# Shaping a minibinder against an IS200/IS605 family transposase

The binder covers a surface of an IS200/IS605 family transposase where helices and neighboring loops mix hydrophobic side chains with lysines, arginines and histidines. It is 94 residues long and faces this target with its second and third helices.

Target sequence: MKLISGSHRVGQSVYHFEWCPKYRYHMFKRDENKKLCEKILKEIAERHGIIIIEMAVMPDHIHLVVEIPPTMSISQAFHLLKGASSYELFKRQPKFRLRYPRGHFWSPGKFYRTVGDADAETTINYVKNHKIHQTTLTNFSPASASSC

Starting binder: DVERLLREFRRVFREFRELLRNSGHDWRRRMEYLDEFDRLYDQLKRLAEAAGDRDLLKLINYLLAQVYEAGEEWEARDDEEEEDEEERRRRRRR

A model of the two together, with the target as the first chain:
Amino acid sequence: MKLISGSHRVGQSVYHFEWCPKYRYHMFKRDENKKLCEKILKEIAERHGIIIIEMAVMPDHIHLVVEIPPTMSISQAFHLLKGASSYELFKRQPKFRLRYPRGHFWSPGKFYRTVGDADAETTINYVKNHKIHQTTLTNFSPASASSC
Amino acid sequence: DVERLLREFRRVFREFRELLRNSGHDWRRRMEYLDEFDRLYDQLKRLAEAAGDRDLLKLINYLLAQVYEAGEEWEARDDEEEEDEEERRRRRRR
Repeated sequence: MKLISGSHRVGQSVYHFEWCPKYRYHMFKRDENKKLCEKILKEIAERHGIIIIEMAVMPDHIHLVVEIPPTMSISQAFHLLKGASSYELFKRQPKFRLRYPRGHFWSPGKFYRTVGDADAETTINYVKNHKIHQTTLTNFSPASASSC
Repeated sequence: DVERLLREFRRVFREFRELLRNSGHDWRRRMEYLDEFDRLYDQLKRLAEAAGDRDLLKLINYLLAQVYEAGEEWEARDDEEEEDEEERRRRRRR
């Protein structure tokens, strides 16, 4: 973020979104389901002009670091990504209804925050390293763990 | 015909909220409404992009976010009802 020299983007908000499957089931343990979720989130973000800076689809939770267009609020971006992804997951993989017969893919809990320029690189690296080091939410982000 | 599509979007949203209130567990109908919202959104988005109308893009993103938020709110209430039913069942078991 601050590495963009000569730009006033330094004050632009970067947001960290986090949510999990209902009951915190390991819905994305299989690579097929992980890739489906990633594809869906990328398509939704592109549709609405949301820029995904970094994404980690873990077996039992999702991390996104995003930039949001001026046409929407952080709450709107969060609900578009979360709500549309639930709909698309059930539409593209109806077998998920065996695990979720009531049709609720995601836990209703939510976590999103602005990430200041000083924190942006740290947050992006945290999300990247989830794929490599298996960092748990209980060790780093207790608020998001409690909302799931 | 932006105005007509916006009126249709708002009408469908009222019907969707009635569905959630009266028959929220009807997942087939919920999915049918979500398909309709996607269709209307895409039509409005194409018109907004062709006209360079940023205010329309802002409005339709807001409206679609409201649709998903309403669904999420209903789901949270339904989860609470399920938990309350489980608690009552445990109490009656003794």

All structures and binding outcomes here come from computation, not measurement. Each step changes the current lead, initially the starting binder.

## Step 1

Problem: Binder Trp27 rests on target Arg97, and binder Glu72 hydrogen-bonds to target His79. What follows from changing tryptophan 27 to phenylalanine and glutamate 72 to arginine?

Solution: Predicted binding is far weaker, and neither change is kept. The binder sits differently, with its Phe27 on target Tyr25 and its Arg72 against target Pro101 and Arg102. Repulsion between the new arginine and nearby target Arg97 may contribute.

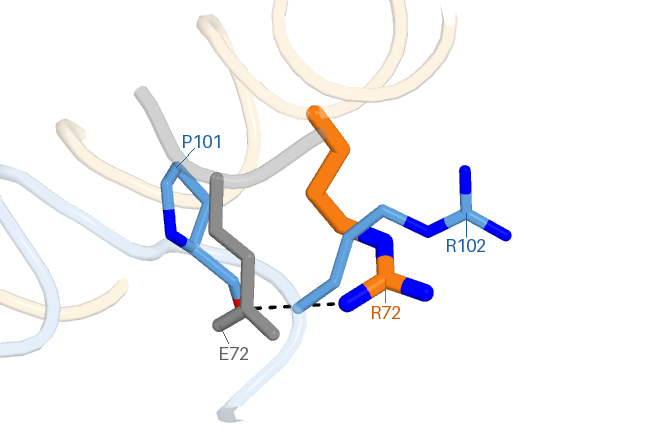
Glutamate 72 to arginine near target Pro101 and Arg102 (blue), with the old side chain (gray) overlaid on the pose of the new (orange). Only one of the repeated predictions is pictured each time, with dashes for its possible hydrogen bonds; the description keeps to bonds found in a majority of the models.

## Step 2

Problem: Binder Glu72 both touches and hydrogen-bonds to target His79. How does glutamate 72 to arginine fare alone?

Solution: It is computed to be strongly unfavorable and is dropped. The binder cannot be placed reliably, but a positive charge plausibly suits this basic surface poorly.

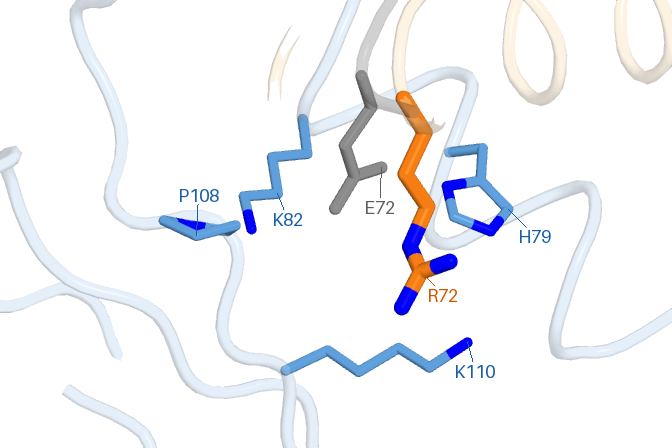
Glutamate 72 to arginine, overlaid on the earlier pose beside target His79, Lys82, Pro108 and Lys110.

## Step 3

Problem: Binder Tyr68 lies across target Leu80, Gly83 and Ala84. What does removing its hydroxyl, tyrosine 68 to phenylalanine, do?

Solution: The variant is predicted to bind much more weakly and is discarded. In a different pose, the ring meets target Pro94, Arg97 and Leu98. The contacts do not explain why so small a change moves the binder.

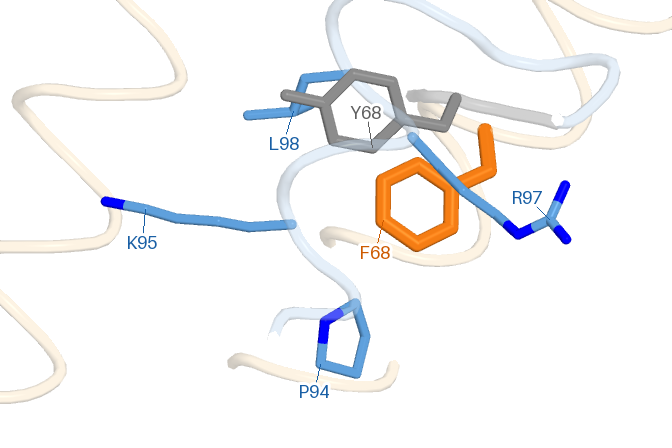
Tyrosine 68 to phenylalanine, with the old binder overlaid on the new pose near target Pro94, Arg97 and Leu98.

## Step 4

Problem: Binder Asp35 hydrogen-bonds to target Tyr87 and pairs with target Lys91, while binder Lys45 bonds to the backbone of target Arg47. What about aspartate 35 to tyrosine with lysine 45 to glutamate?

Solution: Computed binding weakens sharply, so the current lead stays. The new tyrosine only grazes target Tyr87, and the glutamate hardly reaches target Arg47. The lost polar bonds probably matter, though neither change is isolated.

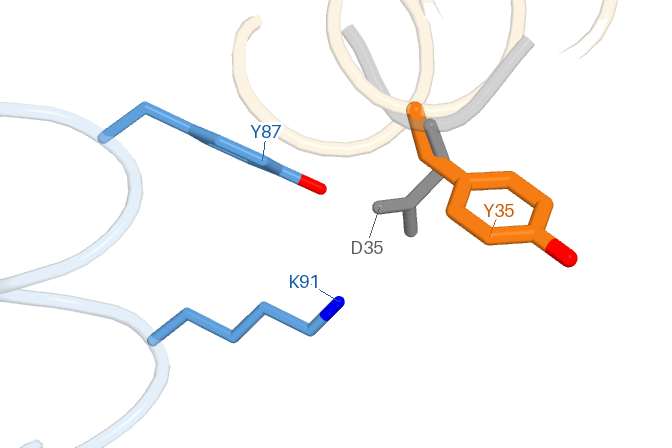
Aspartate 35 to tyrosine beside target Tyr87 and Lys91.

## Step 5

Problem: Binder Lys45 bonds to target Arg47's backbone, and binder Glu69 leans on target His79. How do lysine 45 to tyrosine and glutamate 69 to leucine fare?

Solution: The pair is computed to be unfavorable and is dropped. Leucine keeps the contact with target His79, but tyrosine loses the backbone hydrogen bond, which may account for the cost.

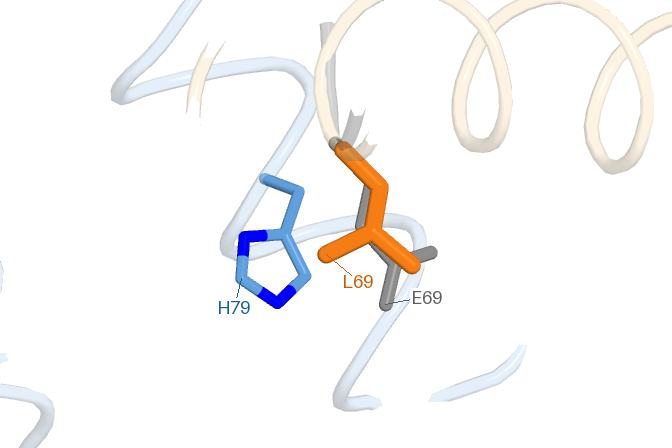
Glutamate 69 to leucine beside target His79.

## Step 6

Problem: Binder Ala65 sits against target Gln76 and Leu80. What is the effect of alanine 65 to serine?

Solution: Much weaker binding is predicted, so alanine stays. Serine touches the same residues, while binder Asp78 loses its packing against target His104. These contacts do not explain so large a loss.

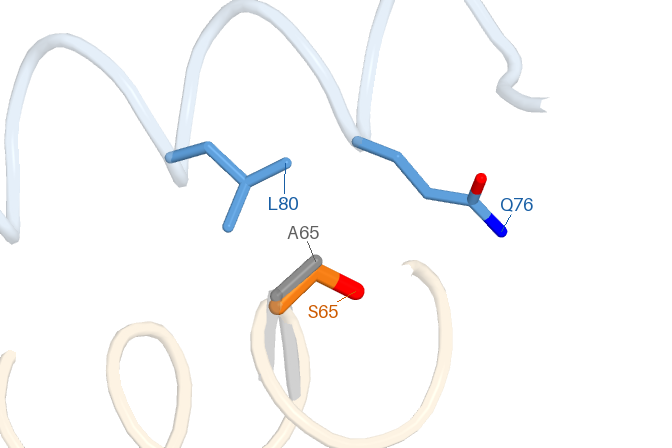
Alanine 65 to serine beside target Gln76 and Leu80.

## Step 7

Problem: Binder Glu69 touches target His79. What happens on changing glutamate 69 to isoleucine?

Solution: This design is predicted to bind more tightly and becomes the current lead. Isoleucine spans target Gln76, His79 and Leu80, a partly hydrophobic patch that probably prefers a branched hydrocarbon to a carboxylate. Elsewhere, binder Asp38 leaves target Arg47 and replaces binder Asp35 as the salt-bridge partner of target Lys91.

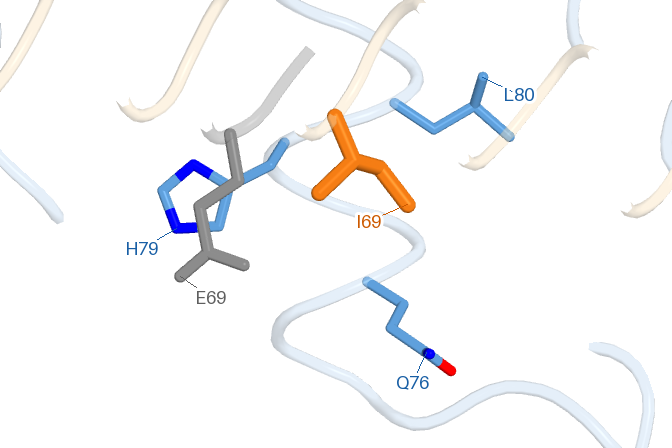
Glutamate 69 to isoleucine beside target Gln76, His79 and Leu80.

## Step 8

Problem: Binder Tyr33, in the second helix, makes no lasting contact with the target. What does tyrosine 33 to phenylalanine do?

Solution: The change is computed to be very unfavorable and is discarded. Phenylalanine has no steady partner either, yet distant packing against target Pro108 and Lys22 is lost. The effect may be indirect, perhaps through the binder's own fold.

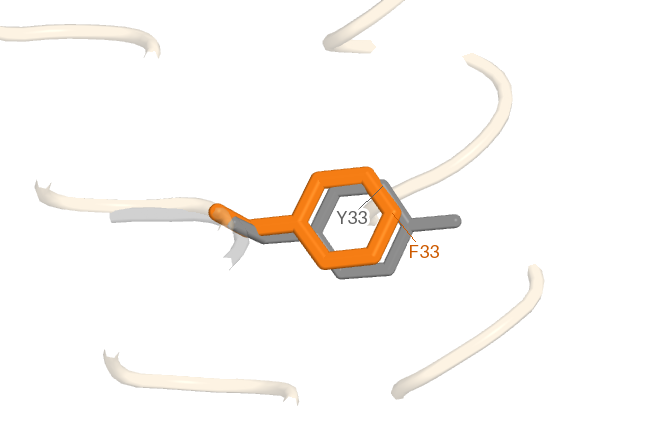
Tyrosine 33 to phenylalanine, with no target residue near enough to draw.

## Step 9

Problem: Binder Tyr68 now covers target Leu80, Gly83, Ala84 and Tyr87, and binder Ala76 touches target Pro108. What about tyrosine 68 to phenylalanine with alanine 76 to glutamate?

Solution: Predicted binding is about the same, and the current lead stands. The ring loses target Tyr87 but otherwise stays put, and glutamate still meets target Pro108. Unlike in step 3, the hydroxyl seems dispensable, perhaps because binder Ile69 or Glu76 steadies the pose.

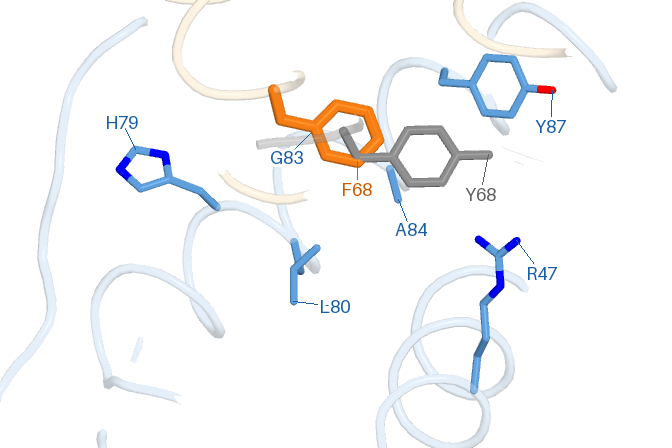
Tyrosine 68 to phenylalanine beside target Leu80, Gly83, Ala84 and Tyr87.

## Step 10

Problem: Binder Leu34 rests on target Tyr87, and binder Glu82 forms a salt bridge with target Arg102. How do leucine 34 to isoleucine and glutamate 82 to serine fare?

Solution: The variant is predicted to bind more weakly and is dropped. Isoleucine still meets target Tyr87, but the short, neutral serine scarcely reaches target Arg102. The lost bridge is a likely cause, though isoleucine may also suit the helix less well.

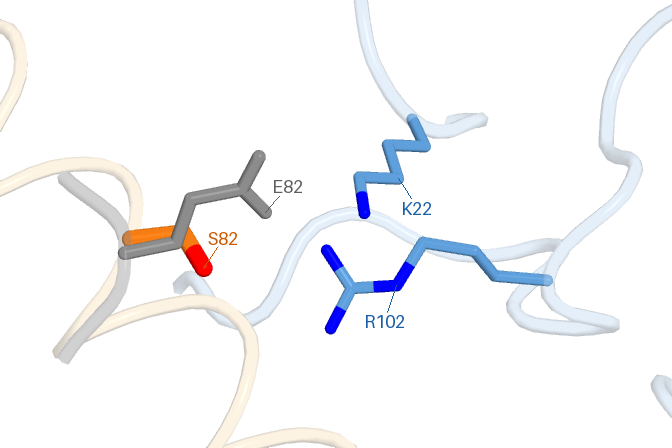
Glutamate 82 to serine beside target Lys22 and Arg102.

## Step 11

Problem: In the current lead, binder Ala65 touches target Leu80. What does alanine 65 to serine do here?

Solution: It is computed to be roughly neutral and is not kept. Serine retains that contact, and binder Asn61 gains a backbone hydrogen bond with target His48. The contrast with step 6 suggests that neighboring binder Ile69 makes this position more forgiving.

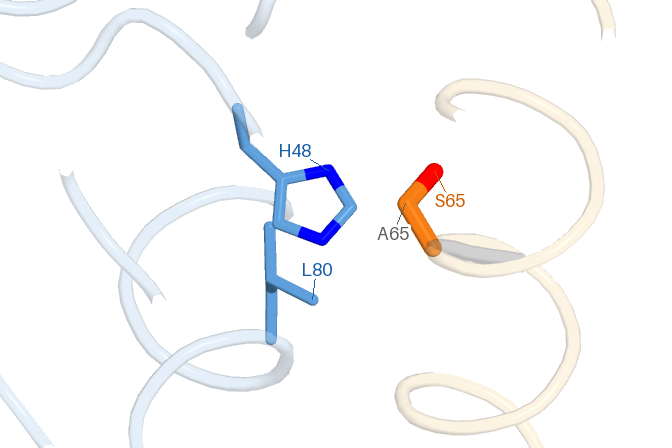
Alanine 65 to serine beside target His48 and Leu80.

## Step 12

Problem: From the third helix, binder Tyr68 contacts target Leu80, Gly83, Ala84 and Tyr87. What follows from tyrosine 68 to proline?

Solution: Predicted binding falls steeply, so tyrosine stays. No dependable placement emerges. Proline removes the aromatic ring and cannot donate a backbone hydrogen bond, so it probably disrupts both packing and helix.

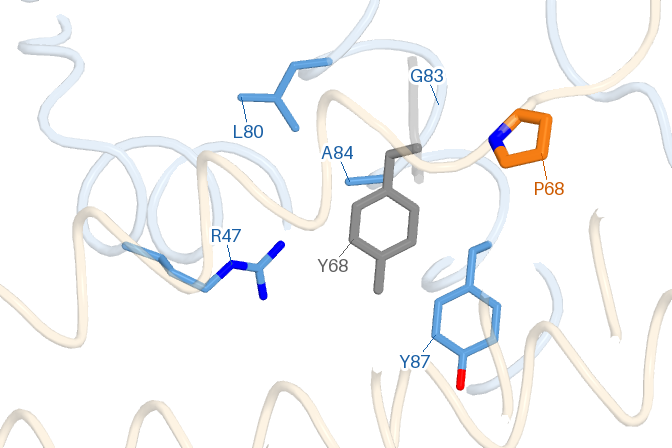
Tyrosine 68 to proline, overlaid on the earlier pose beside target Leu80, Gly83, Ala84 and Tyr87.

## Step 13

Problem: Binder Trp27 lies against target Arg97, while binder Arg28 has no steady target partner. What about tryptophan 27 to phenylalanine with arginine 28 to aspartate?

Solution: The pair is computed to be favorable, and both changes join the current lead. Phenylalanine nestles among target Phe90, Arg97, Arg102 and Gly103, and aspartate forms a salt bridge with target Arg97. Binder Arg30 also gains a bond to target Gly103's backbone. A better-fitting ring and a complementary charge may both help, but their shares are unknown.

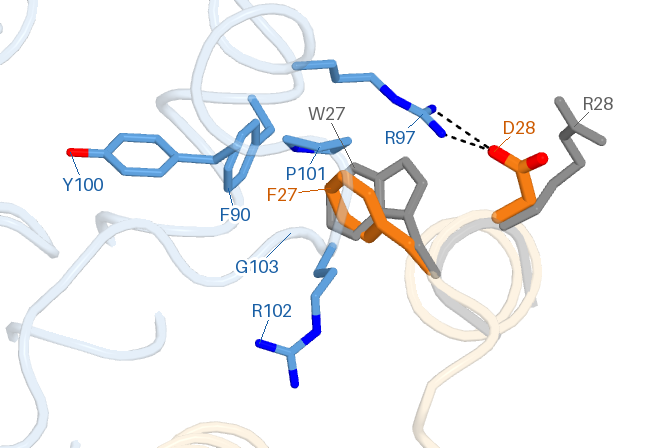
Tryptophan 27 to phenylalanine and arginine 28 to aspartate beside target Phe90, Arg97, Arg102 and Gly103.

## Step 14

Problem: Binder His25, in a loop, only brushes target Arg102. What does histidine 25 to glutamate do?

Solution: Predicted binding hardly moves, and histidine stays. Glutamate finds no lasting target contact, so its charge presumably adds little.

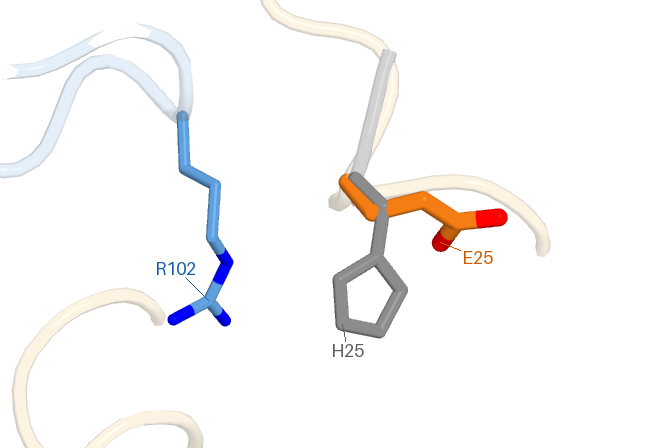
Histidine 25 to glutamate near target Arg102.

## Step 15

Problem: Binder Asp28 pairs with target Arg97, and binder Arg30 hydrogen-bonds to the backbone of target Arg102 and Gly103. How do aspartate 28 to tyrosine and arginine 30 to threonine fare?

Solution: The design is predicted to bind more weakly and is set aside. The pose shifts, leaving tyrosine just grazing target Arg97 and threonine just grazing target Tyr87. The lost salt bridge and backbone bonds probably help anchor this end of the helix.

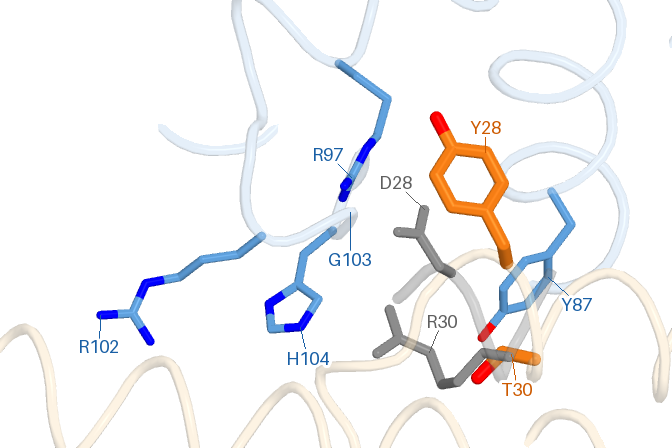
Aspartate 28 to tyrosine and arginine 30 to threonine beside target Tyr87, Arg97, Arg102 and Gly103.

## Step 16

Problem: Binder Glu75 leans on target His104. What is the effect of glutamate 75 to threonine?

Solution: Computed binding is essentially unchanged, and glutamate stays. Threonine also touches target His104, suggesting that this contact needs no charge.

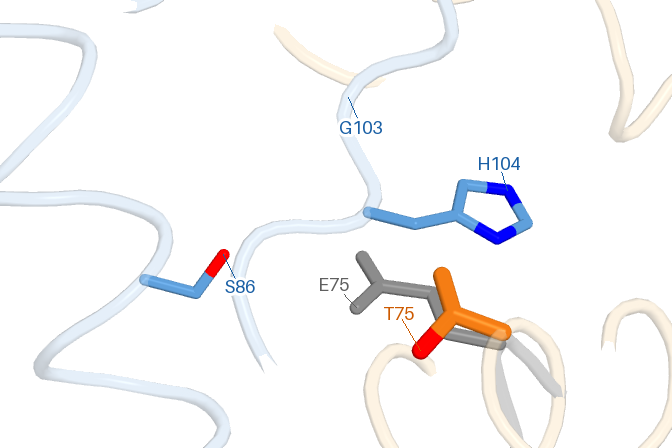
Glutamate 75 to threonine beside target Ser86, Gly103 and His104.

## Step 17

Problem: Binder Leu34 touches target Tyr87, while binder Asp79 pairs with target Lys22 and hydrogen-bonds to target His104. What about leucine 34 to tyrosine with aspartate 79 to glutamine?

Solution: The variant is predicted to bind about as tightly and is not adopted. Tyrosine still meets target Tyr87, and glutamine hydrogen-bonds to target Lys22 and the backbone of target Trp106, possibly offsetting the lost salt bridge.

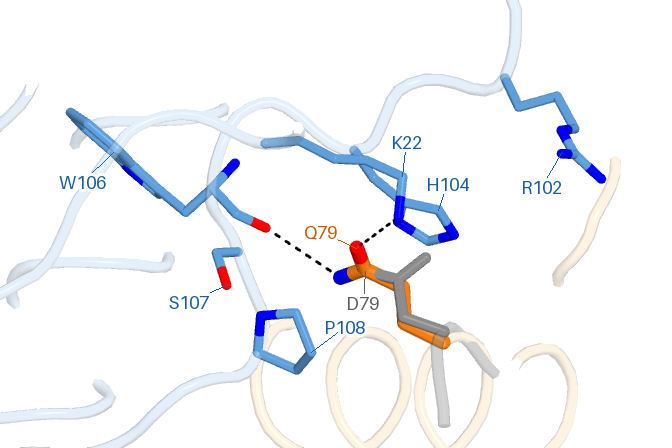
Aspartate 79 to glutamine beside target Lys22, His104, Trp106 and Pro108.

## What this target wants

The best design comes from step 13 and is predicted to bind far more tightly than the start, with a confidently modelled interface. It carries tryptophan 27 to phenylalanine, arginine 28 to aspartate and glutamate 69 to isoleucine.

Final binder: DVERLLREFRRVFREFRELLRNSGHDFDRRMEYLDEFDRLYDQLKRLAEAAGDRDLLKLINYLLAQVYIAGEEWEARDDEEEEDEEERRRRRRR

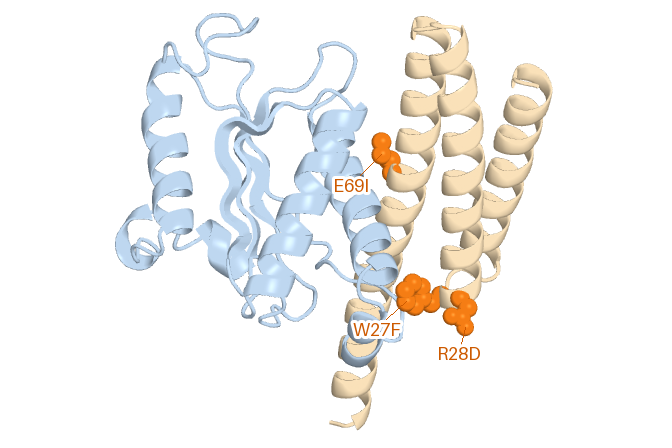
The final complex, with the target pale blue, the binder pale orange and the changed side chains as orange spheres.

The predictions favor a hydrophobic center, with an aromatic ring at binder position 68 over target Gly83 and Ala84, and a branched nonpolar side chain at binder position 69 against target His79 and Leu80. On the binder's second helix, they favor the combination of Phe27 by target Phe90, Asp28 facing target Arg97, and Arg30 reaching the target's loop backbone. Acids at binder positions 72 and 82 complement target Lys82, Lys22 and Arg102.

The same predictions argue against giving the binder arginine at 72, proline at 68 or phenylalanine at 33, and against replacing its Asp35 and Lys45 together. Binder positions 25, 75 and 79 appear more tolerant, while serine at 65 and phenylalanine at 68 depend on the surrounding design.